# Side-chain replacements in an antibody against a grass protein

The target was an endonuclease/exonuclease/phosphatase domain-containing protein from the grass family, Poaceae, possibly a single domain of it: MKGIFWNSRGLKDLPKRRFLAEASLEHRLDFIALSETGRDNFAPQFLSSLAGGVDFDWHCLPPRGRSGGILLGVRCDSLEVRSVVMGDFAVKFRVRSKVDGFNWALVAVYGAAQPELKPEFLADLVWICGSEQLPILVGGDFNIIRRREEKNNDNFDGRWSFMFNTIIESLDLREIELSGRKFTWA

The starting binder was an antibody Fv, with heavy and light variable domains: VH: QVQLVQSGSELKKPGASVKVSCKASGYTFTGFVINWVRQAPGQGLEWMGWINASTGKPTYAQGFTGRFVFSLDTSVSTAYLQISSLKAEDTAVYYCARSRFVKFGDYAVFIPMDVWGQGTTVTVSS VL: DIQMTQSPSTLSASVGDRVTITCRASQSIRKFLAWYQQKPGKAPKLLIYKADYLESGVPSRFSGSGSGTEFTLTISSLQPDDFATYYCQQLYSAPLTFGQGTKLEIK

Folding the sequences together gives this model.
């Protein structure tokens, strides 16, 4: 099972889209989660190109305002989407592996950048993840600095990091170290 | 499967006591709270409070701080509601329902009641 | 304490109708509101959480909206199975108060 969580910062750039397609084919990605897509709809040919022509089941959470947006897709020959939950800041798929019948949940998040919306983002994590009975994988752009080393300037806000770490502990989630963004498996 | 199974209906006289049980199965009991909700005949739902299954600490809504006692037996994943000095107005269906909350400094997030017991009818009459 | 007021108290409608039930909070609860369905003799069933998130297994004809103090539950095309009593509940702060209920009856 291989996947990518990537803050795309828009999808206008052809070299960026080509890189994603090549990575998907080379590594045989089973899922692709893109945040900060900046768009509310995508043509089928555009979506097909992101995965290098491989058949993916895509779902789009539209951006709120001019920022954000989530595009989550799973490889159709690997994973079956059984249900979709669209939150304000997250998309959850309940999926079934076509290889062994394993059921699990895949969550892509894009956290609120605005301080006044961070409580609503944390609530999404608790609500979407906290009631889930299946094994769950959470990833994406949390827009929350968990530790000072994750932020290279003086803008560290310990209050939001404390709240996020409290969620991780309260939901019995574990951090998995990966390239790019950190995510959680339980 | 996740479920809450309550004890059977009770017929009581005024002044007696009753203890309703709520047995949980299919999930980690100590990760949640158990809410108690009252519904008098022909009336709406009334939140009575909850008990935290990890700490044993009850929280009561105003109006339920006297004769109503929440308790647990975590060894059998069971919550209890005890009502003493029963009155006719205690006649109702009593539901248990699981939920969860997470506290973050000044904020709390409450997960809704996704699993309910079937209800226990308590009838108080002379 | 946060008071939750539902309207109407009773609603008569026919199969196929679009119906809307309103829930008003006495103060802002942001989006921390749930909707429940209850049929006679049965426990309540969760339909919607966080104002507009549909619970798993709930038909897509159900939807929620609102934030702050004003919330709605909408059934886009009423089915025979939808005749029930509906309750909102605020989840912003304890006590976790319910609305008084809206009974949806067949016309």
């Amino acid at each position: 099972m291989k996947g990518i969580f990537w803050n795309s910062r828009g999808l206008k750039d052809l070299p960026k889209r080509r890189f994603l397609a090549e990575a998907s084919l080379e590594h045989r990605l089973d899922f692709i989660a893109l945040s900060e897509t900046g768009r509310d709809n995508f043509a089928p040919q555009f979506l097909s190109s992101l995965a290098g022509g491989v058949d993916f089941d895509w779902h789009c959470l539209p951006p709120r305002g001019r920022s954000g947006g989530i595009l989550l897709g799973v490889r159709c020959d690997s994973l079956e989407v059984r249900s979709v939950v669209m939150g304000d800041f997250a998309v959850k798929f309940r999926v079934r592996s076509k290889v062994d019948g394993f059921n699990w949940a895949l969550v892509a998040v894009y956290g609120a950048a605005q301080p006044e919306l961070k409580p609503e983002f944390l609530a999404d994590l608790v609500w979407i993840c906290g009631s889930e009975q299946l094994p769950i994988l959470v990833g994406g752009d949390f827009n929350i600095i968990r530790r000072r080393e994750e932020k290279n300037n003086d803008n560290f806000d310990g209050r939001w990091s404390f709240m996020f770490n409290t969620i991780i502990e309260s939901l019995d989630l574990r951090e998995i170290e990966l390239s790019g963004r950190k995510f959680t498996w339980a | 499967q996740v479920q809450l199974v309550q004890s059977g209906s009770e017929l009581k006289k005024p002044g007696a006591s009753v203890k309703v049980s709520c047995k949980a199965s299919g999930y980690t009991f100590t990760g949640f709270v158990i809410n108690w909700v009252r519904q008098a005949p022909g009336q709406g739902l009334e939140w009575m409070g909850w008990i935290n299954a990890s700490t044993g600490k009850p929280t009561y809504a105003q109006g339920f701080t006297g004769r109503f006692v929440f308790s647990l037996d975590t060894s059998v994943s069971t919550a209890y509601l005890q009502i003493s000095s029963l009155k006719a107005e205690d006649t109702a269906v009593y539901y248990c329902a699981r939920s969860r909350f997470v506290k973050f400094g000044d904020y709390a997030v409450f997960i809704p009641m996704d699993v309910w017991g079937q209800g226990t009818t308590v009838t108080v009459s002379s | 304490d946060i008071q939750m007021t539902q309207s109407p108290s009773t609603l008569s409608a026919s199969v196929g109708d679009r119906v809307t039930i309103t829930c008003r909070a006495s103060q802002s609860i942001r989006k921390f509101l749930a909707w429940y369905q209850q049929k006679p003799g049965k426990a309540p069933k969760l339909l919607i959480y966080k104002a507009d998130y549909l619970e798993s297994g709930v038909p897509s004809r159900f939807s929620g909206s609102g934030s702050g103090t004003e919330f709605t539950l909408t059934i886009s095309s009423l089915q025979p199975d939808d005749f029930a009593t509906y309750y909102c509940q605020q989840l912003y702060s304890a006590p976790l108060t319910f609305g008084q209920g809206t009974k949806l009856e067949i016309k």

The site on the target was largely helical, taking in one stretch from P119 to S131 and another from M163 to L171. Beside them lay the strand residues V85, M86, K92 and R94 and the loop residues G87, D88, Q133 and D172. Numbering runs sequentially along each chain and follows no antibody scheme.

All structures and binding outcomes here are computer predictions, not measurements. Each variant was built on the best design so far, called the reference, and compared with it. The first reference was the starting Fv, which could not be placed reliably on the target.

## Heavy V to T at position 102

Replacing V with T at heavy position 102, in CDR-H3, gave a variant that ranked lower. Threonine keeps valine's branched shape but trades a methyl for a hydroxyl. Neither design docked reliably, so the drop could not be traced to a contact.

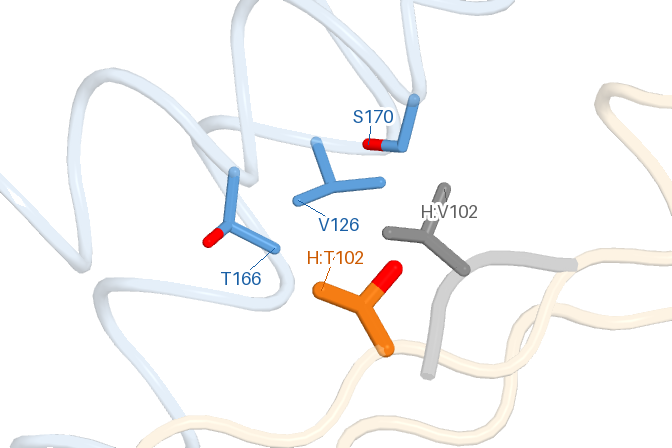
Heavy V to T at position 102, with the old side chain in gray, the new one in orange and target V126, T166 and S170 in blue. Each close-up shows one of several predicted models, with close polar atoms joined by dashes; the text follows the consensus of the predictions, so the two can differ.

## Heavy R to L at position 100

Changing R to L at heavy position 100, also in CDR-H3, left the ranking about the same. A long, positively charged side chain became a shorter hydrophobic one, but the binding mode remained uncertain. The starting design stayed the reference.

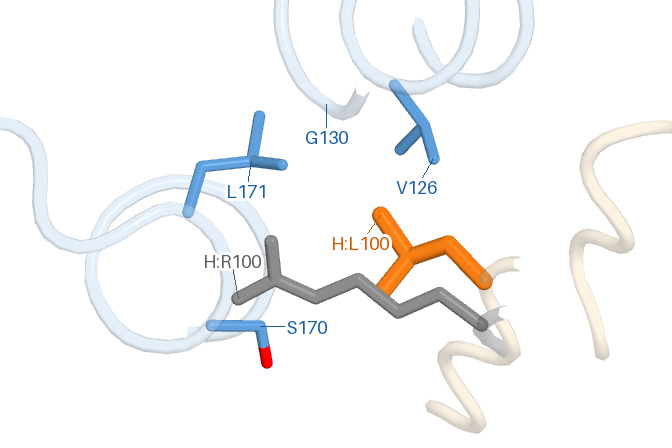
Heavy R to L at position 100, shown with target V126, G130, S170 and L171.

## Light K to N at position 50

With K replaced by N at light position 50, in CDR-L2, the Fv was predicted to bind more weakly. Asparagine lacks lysine's charge and reach, though without a dependable model of either complex it was unclear which mattered.

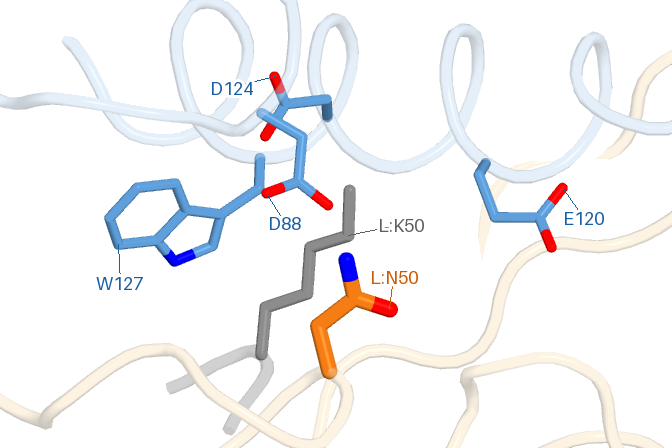
Light K to N at position 50, shown with target D88, E120, D124 and W127.

## Heavy R to F at position 100

The replacement of R with F at heavy position 100 ranked lower. Since leucine had been tolerated, the lost charge alone seemed an unlikely cause. The rigid ring may have been harder to accommodate, but there were no trustworthy contacts to check this against.

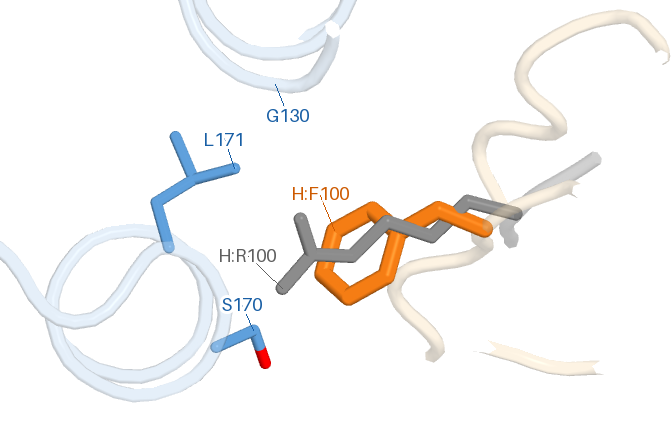
Heavy R to F at position 100, shown with target G130, S170 and L171.

## Heavy I to Y at position 111

Going from I to Y at heavy position 111, in CDR-H3, weakened predicted binding. A compact aliphatic side chain became a large ring with a polar tip. The Fv still had no settled position on the target, leaving the cause open.

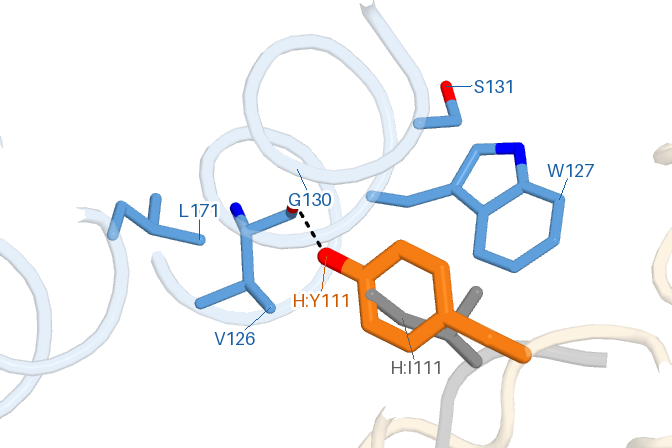
Heavy I to Y at position 111, shown with target V126, W127, G130, S131 and L171.

## Light Y to H at position 53

A variant with Y changed to H at light position 53, in CDR-L2, ranked about level with the reference and was not adopted. Histidine retains a flat ring that can form hydrogen bonds, which may have made it a passable substitute. The docking stayed unresolved.

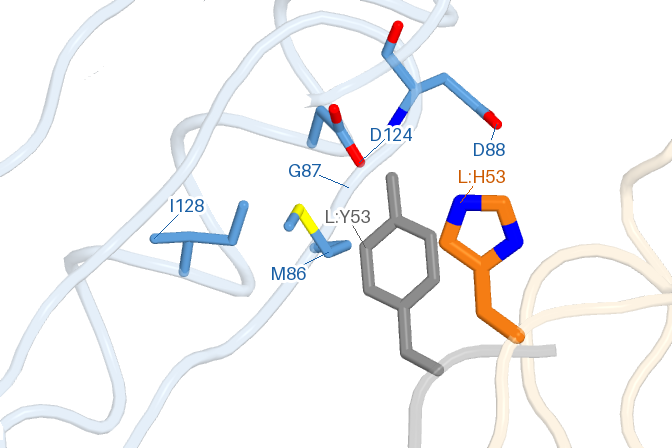
Light Y to H at position 53, shown with target M86, G87, D88, D124 and I128.

## Light Y to R at position 53

Changing Y to R at light position 53 lowered the ranking. Alongside the histidine result, this hinted that a ring suited the position better than a long, flexible cation, although no reliable structure backed the idea.

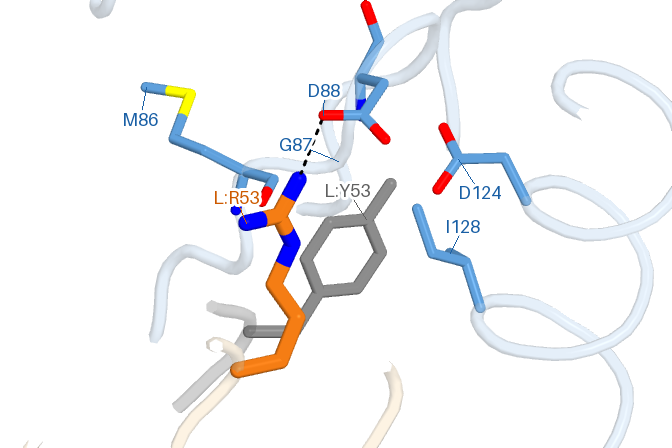
Light Y to R at position 53, shown with target M86, G87, D88, D124 and I128.

## Heavy I to L at position 111

With I replaced by L at heavy position 111, the Fv was predicted to bind more tightly, and this variant became the reference. The complex now had a well-defined arrangement, in which heavy L111 rested against target V126, W127 and G130.

Leucine is isoleucine's isomer, with its branch one carbon farther from the backbone. That shape may have fitted the shallow helical surface where G130, having no side chain, left room beside bulky W127.

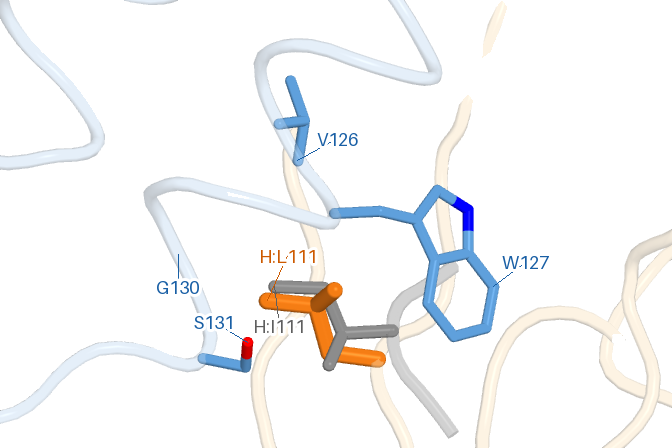
Heavy I to L at position 111, shown with target V126, W127, G130 and S131.

## Heavy V to L at position 109

Replacing V with L at heavy position 109, in CDR-H3, sent the ranking far lower. The valine had nestled against target A123, V126 and W127, and with leucine the Fv could no longer be placed with confidence. Both residues are hydrophobic, so the likelier problem was size or shape in a snug space.

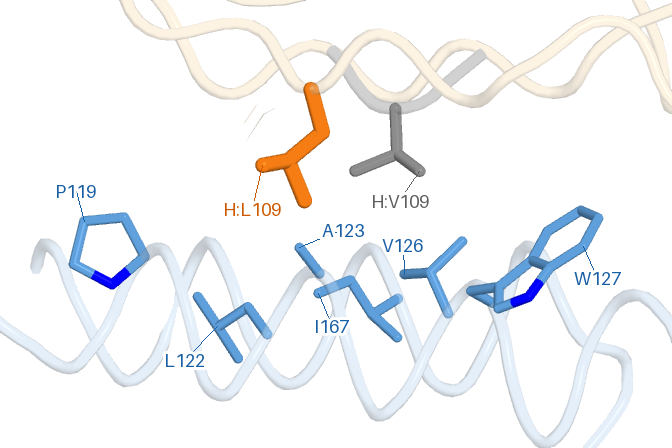
Heavy V to L at position 109, shown with target P119, L122, A123, V126, W127 and I167.

## Heavy V to P at position 109

The variant with V changed to P at heavy position 109 was predicted to bind much more weakly. Valine's fit against target A123, V126 and W127 again gave way to an uncertain complex. Proline is close to valine in size, but it restricts the backbone and removes an amide hydrogen. Together, the two replacements suggested a need for valine's particular geometry.

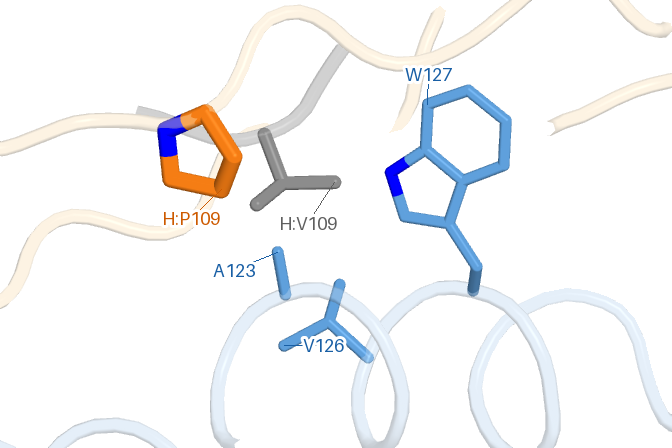
Heavy V to P at position 109, shown with target A123, V126 and W127.

## Heavy G to K at position 31

Changing G to K at heavy position 31, in CDR-H1, produced a variant that ranked higher and took over as the reference. The glycine had made no consistent contact with the target, whereas the lysine lay against target D172 and formed a salt bridge with it.

CDR-H3 contacts shifted too: heavy F104 picked up target V126, while heavy V102 lost target I167 and S170. The new charge pair was the most direct explanation for the gain, though this repacking may have contributed.

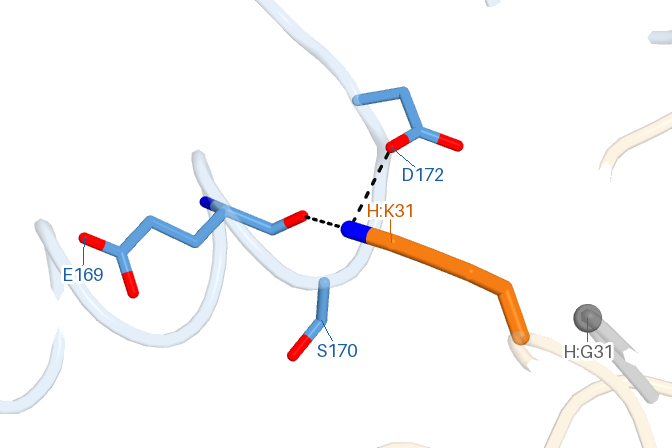
Heavy G to K at position 31, shown with target E169, S170 and D172.

## Heavy L to I at position 111

Turning L back to I at heavy position 111, with heavy K31 now present, weakened predicted binding. Isoleucine still met target V126 and G130, but exchanged leucine's contact with W127 for one with S131. The backbone of light L54 also lost its hydrogen bond to target R94. Leucine had now outranked its isomer in two backgrounds, plausibly because it fitted better against the tryptophan.

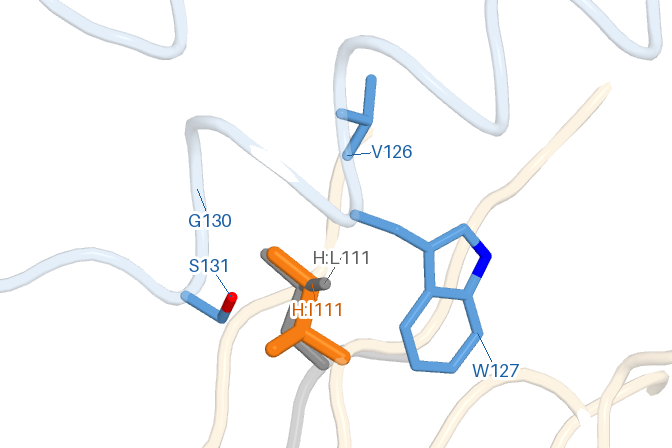
Heavy L to I at position 111, shown with target V126, W127, G130 and S131.

## Heavy P to L at position 112

A replacement of P with L at heavy position 112, in CDR-H3, ranked far below the reference. The proline had leaned on target W127, and without it the binding mode became uncertain. Proline rings sit well against aromatic faces and also stiffen loops, so leucine may have cost both a contact and the shape of CDR-H3.

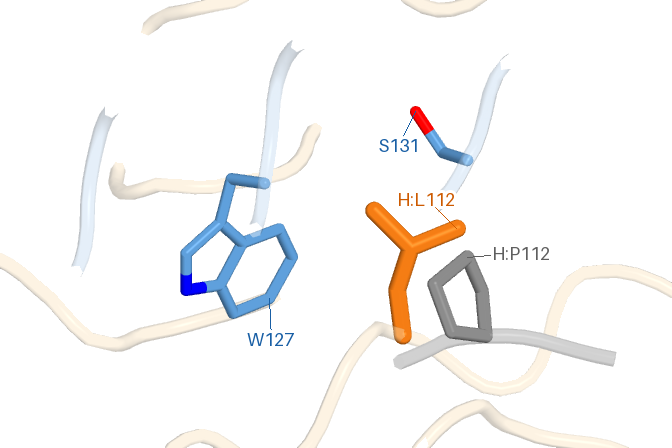
Heavy P to L at position 112, shown with target W127 and S131.

## Light F to L at position 32

With F changed to L at light position 32, in CDR-L1, the Fv was predicted to bind far more weakly. Both side chains touched target W127. Elsewhere, heavy F104 lost target V126, and heavy V102 regained target I167 and S170.

These modest shifts did not fully explain so large a drop. Phenylalanine's broad aromatic face may have supported the tryptophan in a way the smaller leucine could not.

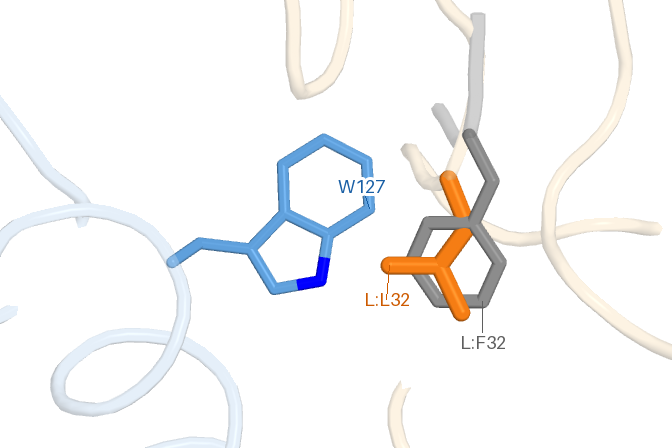
Light F to L at position 32, shown with target W127.

## Heavy L to F at position 111

Replacing L with F at heavy position 111 lowered the ranking. The ring kept leucine's contacts with target V126, W127 and G130 and added S131. Heavy V102 also gained target S170, and light Y53 formed a hydrogen bond to the backbone of target M86.

However, heavy R100 lost target L171, light Y49 lost its hydrogen bond to target K92, and light K50 lost its salt bridge to target D88. The extra bulk seemed to have nudged the wider interface out of register, which would also fit the earlier result with tyrosine.

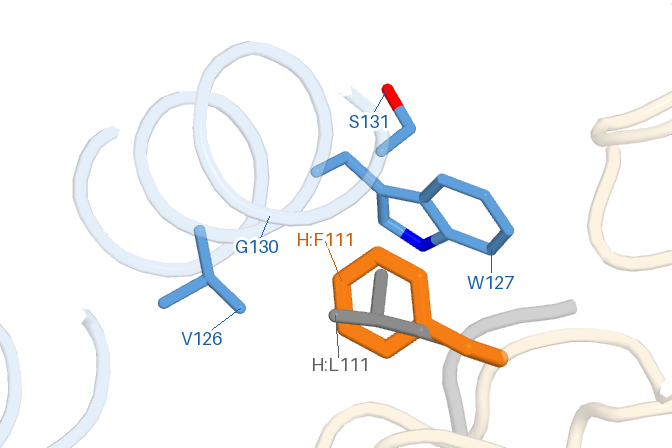
Heavy L to F at position 111, shown with target V126, W127, G130 and S131.

## Light Y to N at position 92

The variant with Y changed to N at light position 92, in CDR-L3, was predicted to bind more tightly and became the reference. Neither residue made a lasting contact with the target, so contacts did not explain the gain. An indirect effect on neighboring loops was possible but unproven.

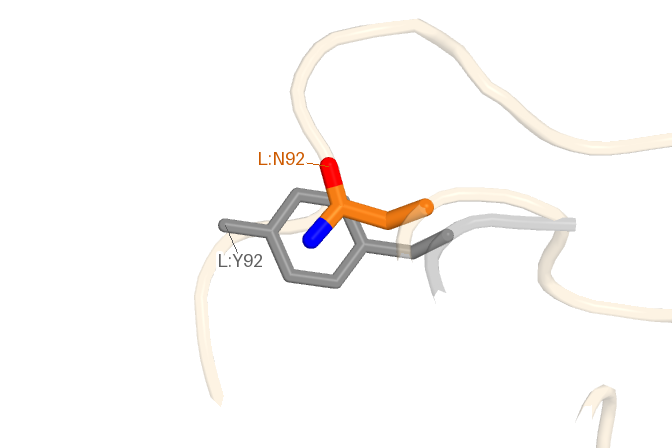
Light Y to N at position 92, with no target residue close enough to be drawn.

## Heavy F to I at position 104

Changing F to I at heavy position 104, in CDR-H3, gave a variant that ranked lower. Phenylalanine had bridged the two helical stretches, touching target L122, A123 and V126 on one and M163, T166 and I167 on the other. Isoleucine kept all but T166, and heavy Y107 also lost target M163. The smaller side chain probably filled this broad, mostly hydrophobic groove less completely.

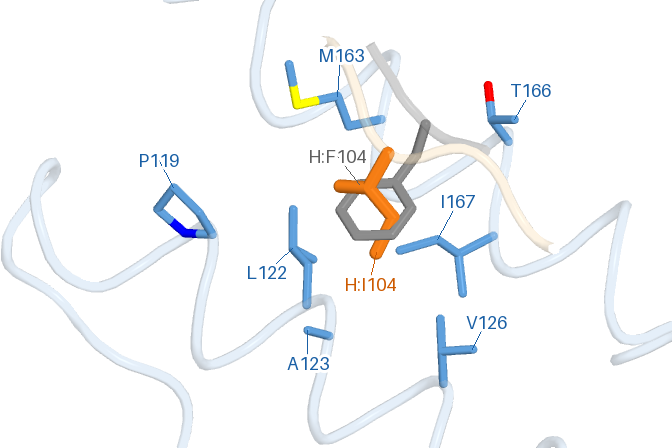
Heavy F to I at position 104, shown with target P119, L122, A123, V126, M163, T166 and I167.

## The final design

The best design carried heavy I to L at position 111, heavy G to K at position 31 and light Y to N at position 92. It ranked far higher than the start, and its interface was modelled with confidence.

Its sequences were: VH: QVQLVQSGSELKKPGASVKVSCKASGYTFTKFVINWVRQAPGQGLEWMGWINASTGKPTYAQGFTGRFVFSLDTSVSTAYLQISSLKAEDTAVYYCARSRFVKFGDYAVFLPMDVWGQGTTVTVSS VL: DIQMTQSPSTLSASVGDRVTITCRASQSIRKFLAWYQQKPGKAPKLLIYKADYLESGVPSRFSGSGSGTEFTLTISSLQPDDFATYYCQQLNSAPLTFGQGTKLEIK

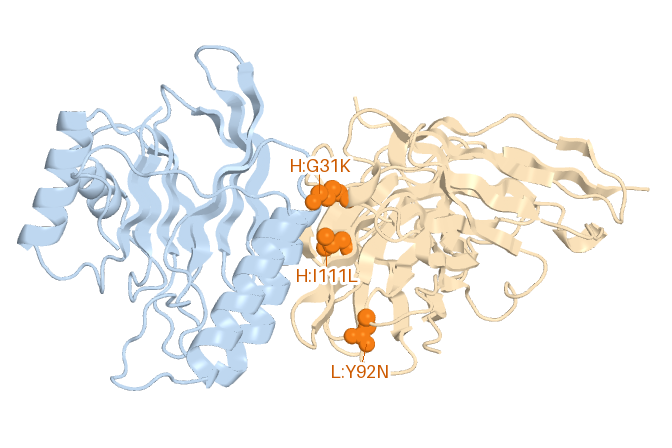
The whole final complex, with the target in pale blue, the binder in pale orange and the side chains that differ from the start as orange spheres.

## What this target wants from a binder

The predictions favored a close hydrophobic fit around target W127, supplied by heavy V109, L111 and P112 together with light F32, Y49, K50 and L91. Shape mattered here: the preferred residues were valine at heavy 109, leucine at heavy 111, proline at heavy 112 and an aromatic ring at light 32. The neighboring groove favored the large ring of heavy F104, flanked by heavy V102 against target V126 and S170, and heavy Y107 against target P119 and M163.

Around this core, the favored design met acidic residues with lysines. Heavy K31 paired with target D172, light K50 with target D88 and D124, and light K31 with target D88. Light Y53 combined contact with target V85, G87 and I128 with hydrogen bonds to D124 and the D88 backbone, while light Y49 hydrogen-bonded to target K92 and R94. The roles of light K31, Y49 and L91 were modelled but never tested by replacement. Away from direct contact, asparagine was preferred to tyrosine at light 92.

The predictions argued most strongly against leucine or proline at heavy 109 and leucine at heavy 112 or light 32. They also disfavored isoleucine or aromatic rings at heavy 111 and isoleucine at heavy 104. With less structural support, they weighed against threonine at heavy 102, phenylalanine at heavy 100, asparagine at light 50 and arginine at light 53. Overall, they favored side chains shaped to the hydrophobic center, with no excess bulk, and complementary charges at its rim.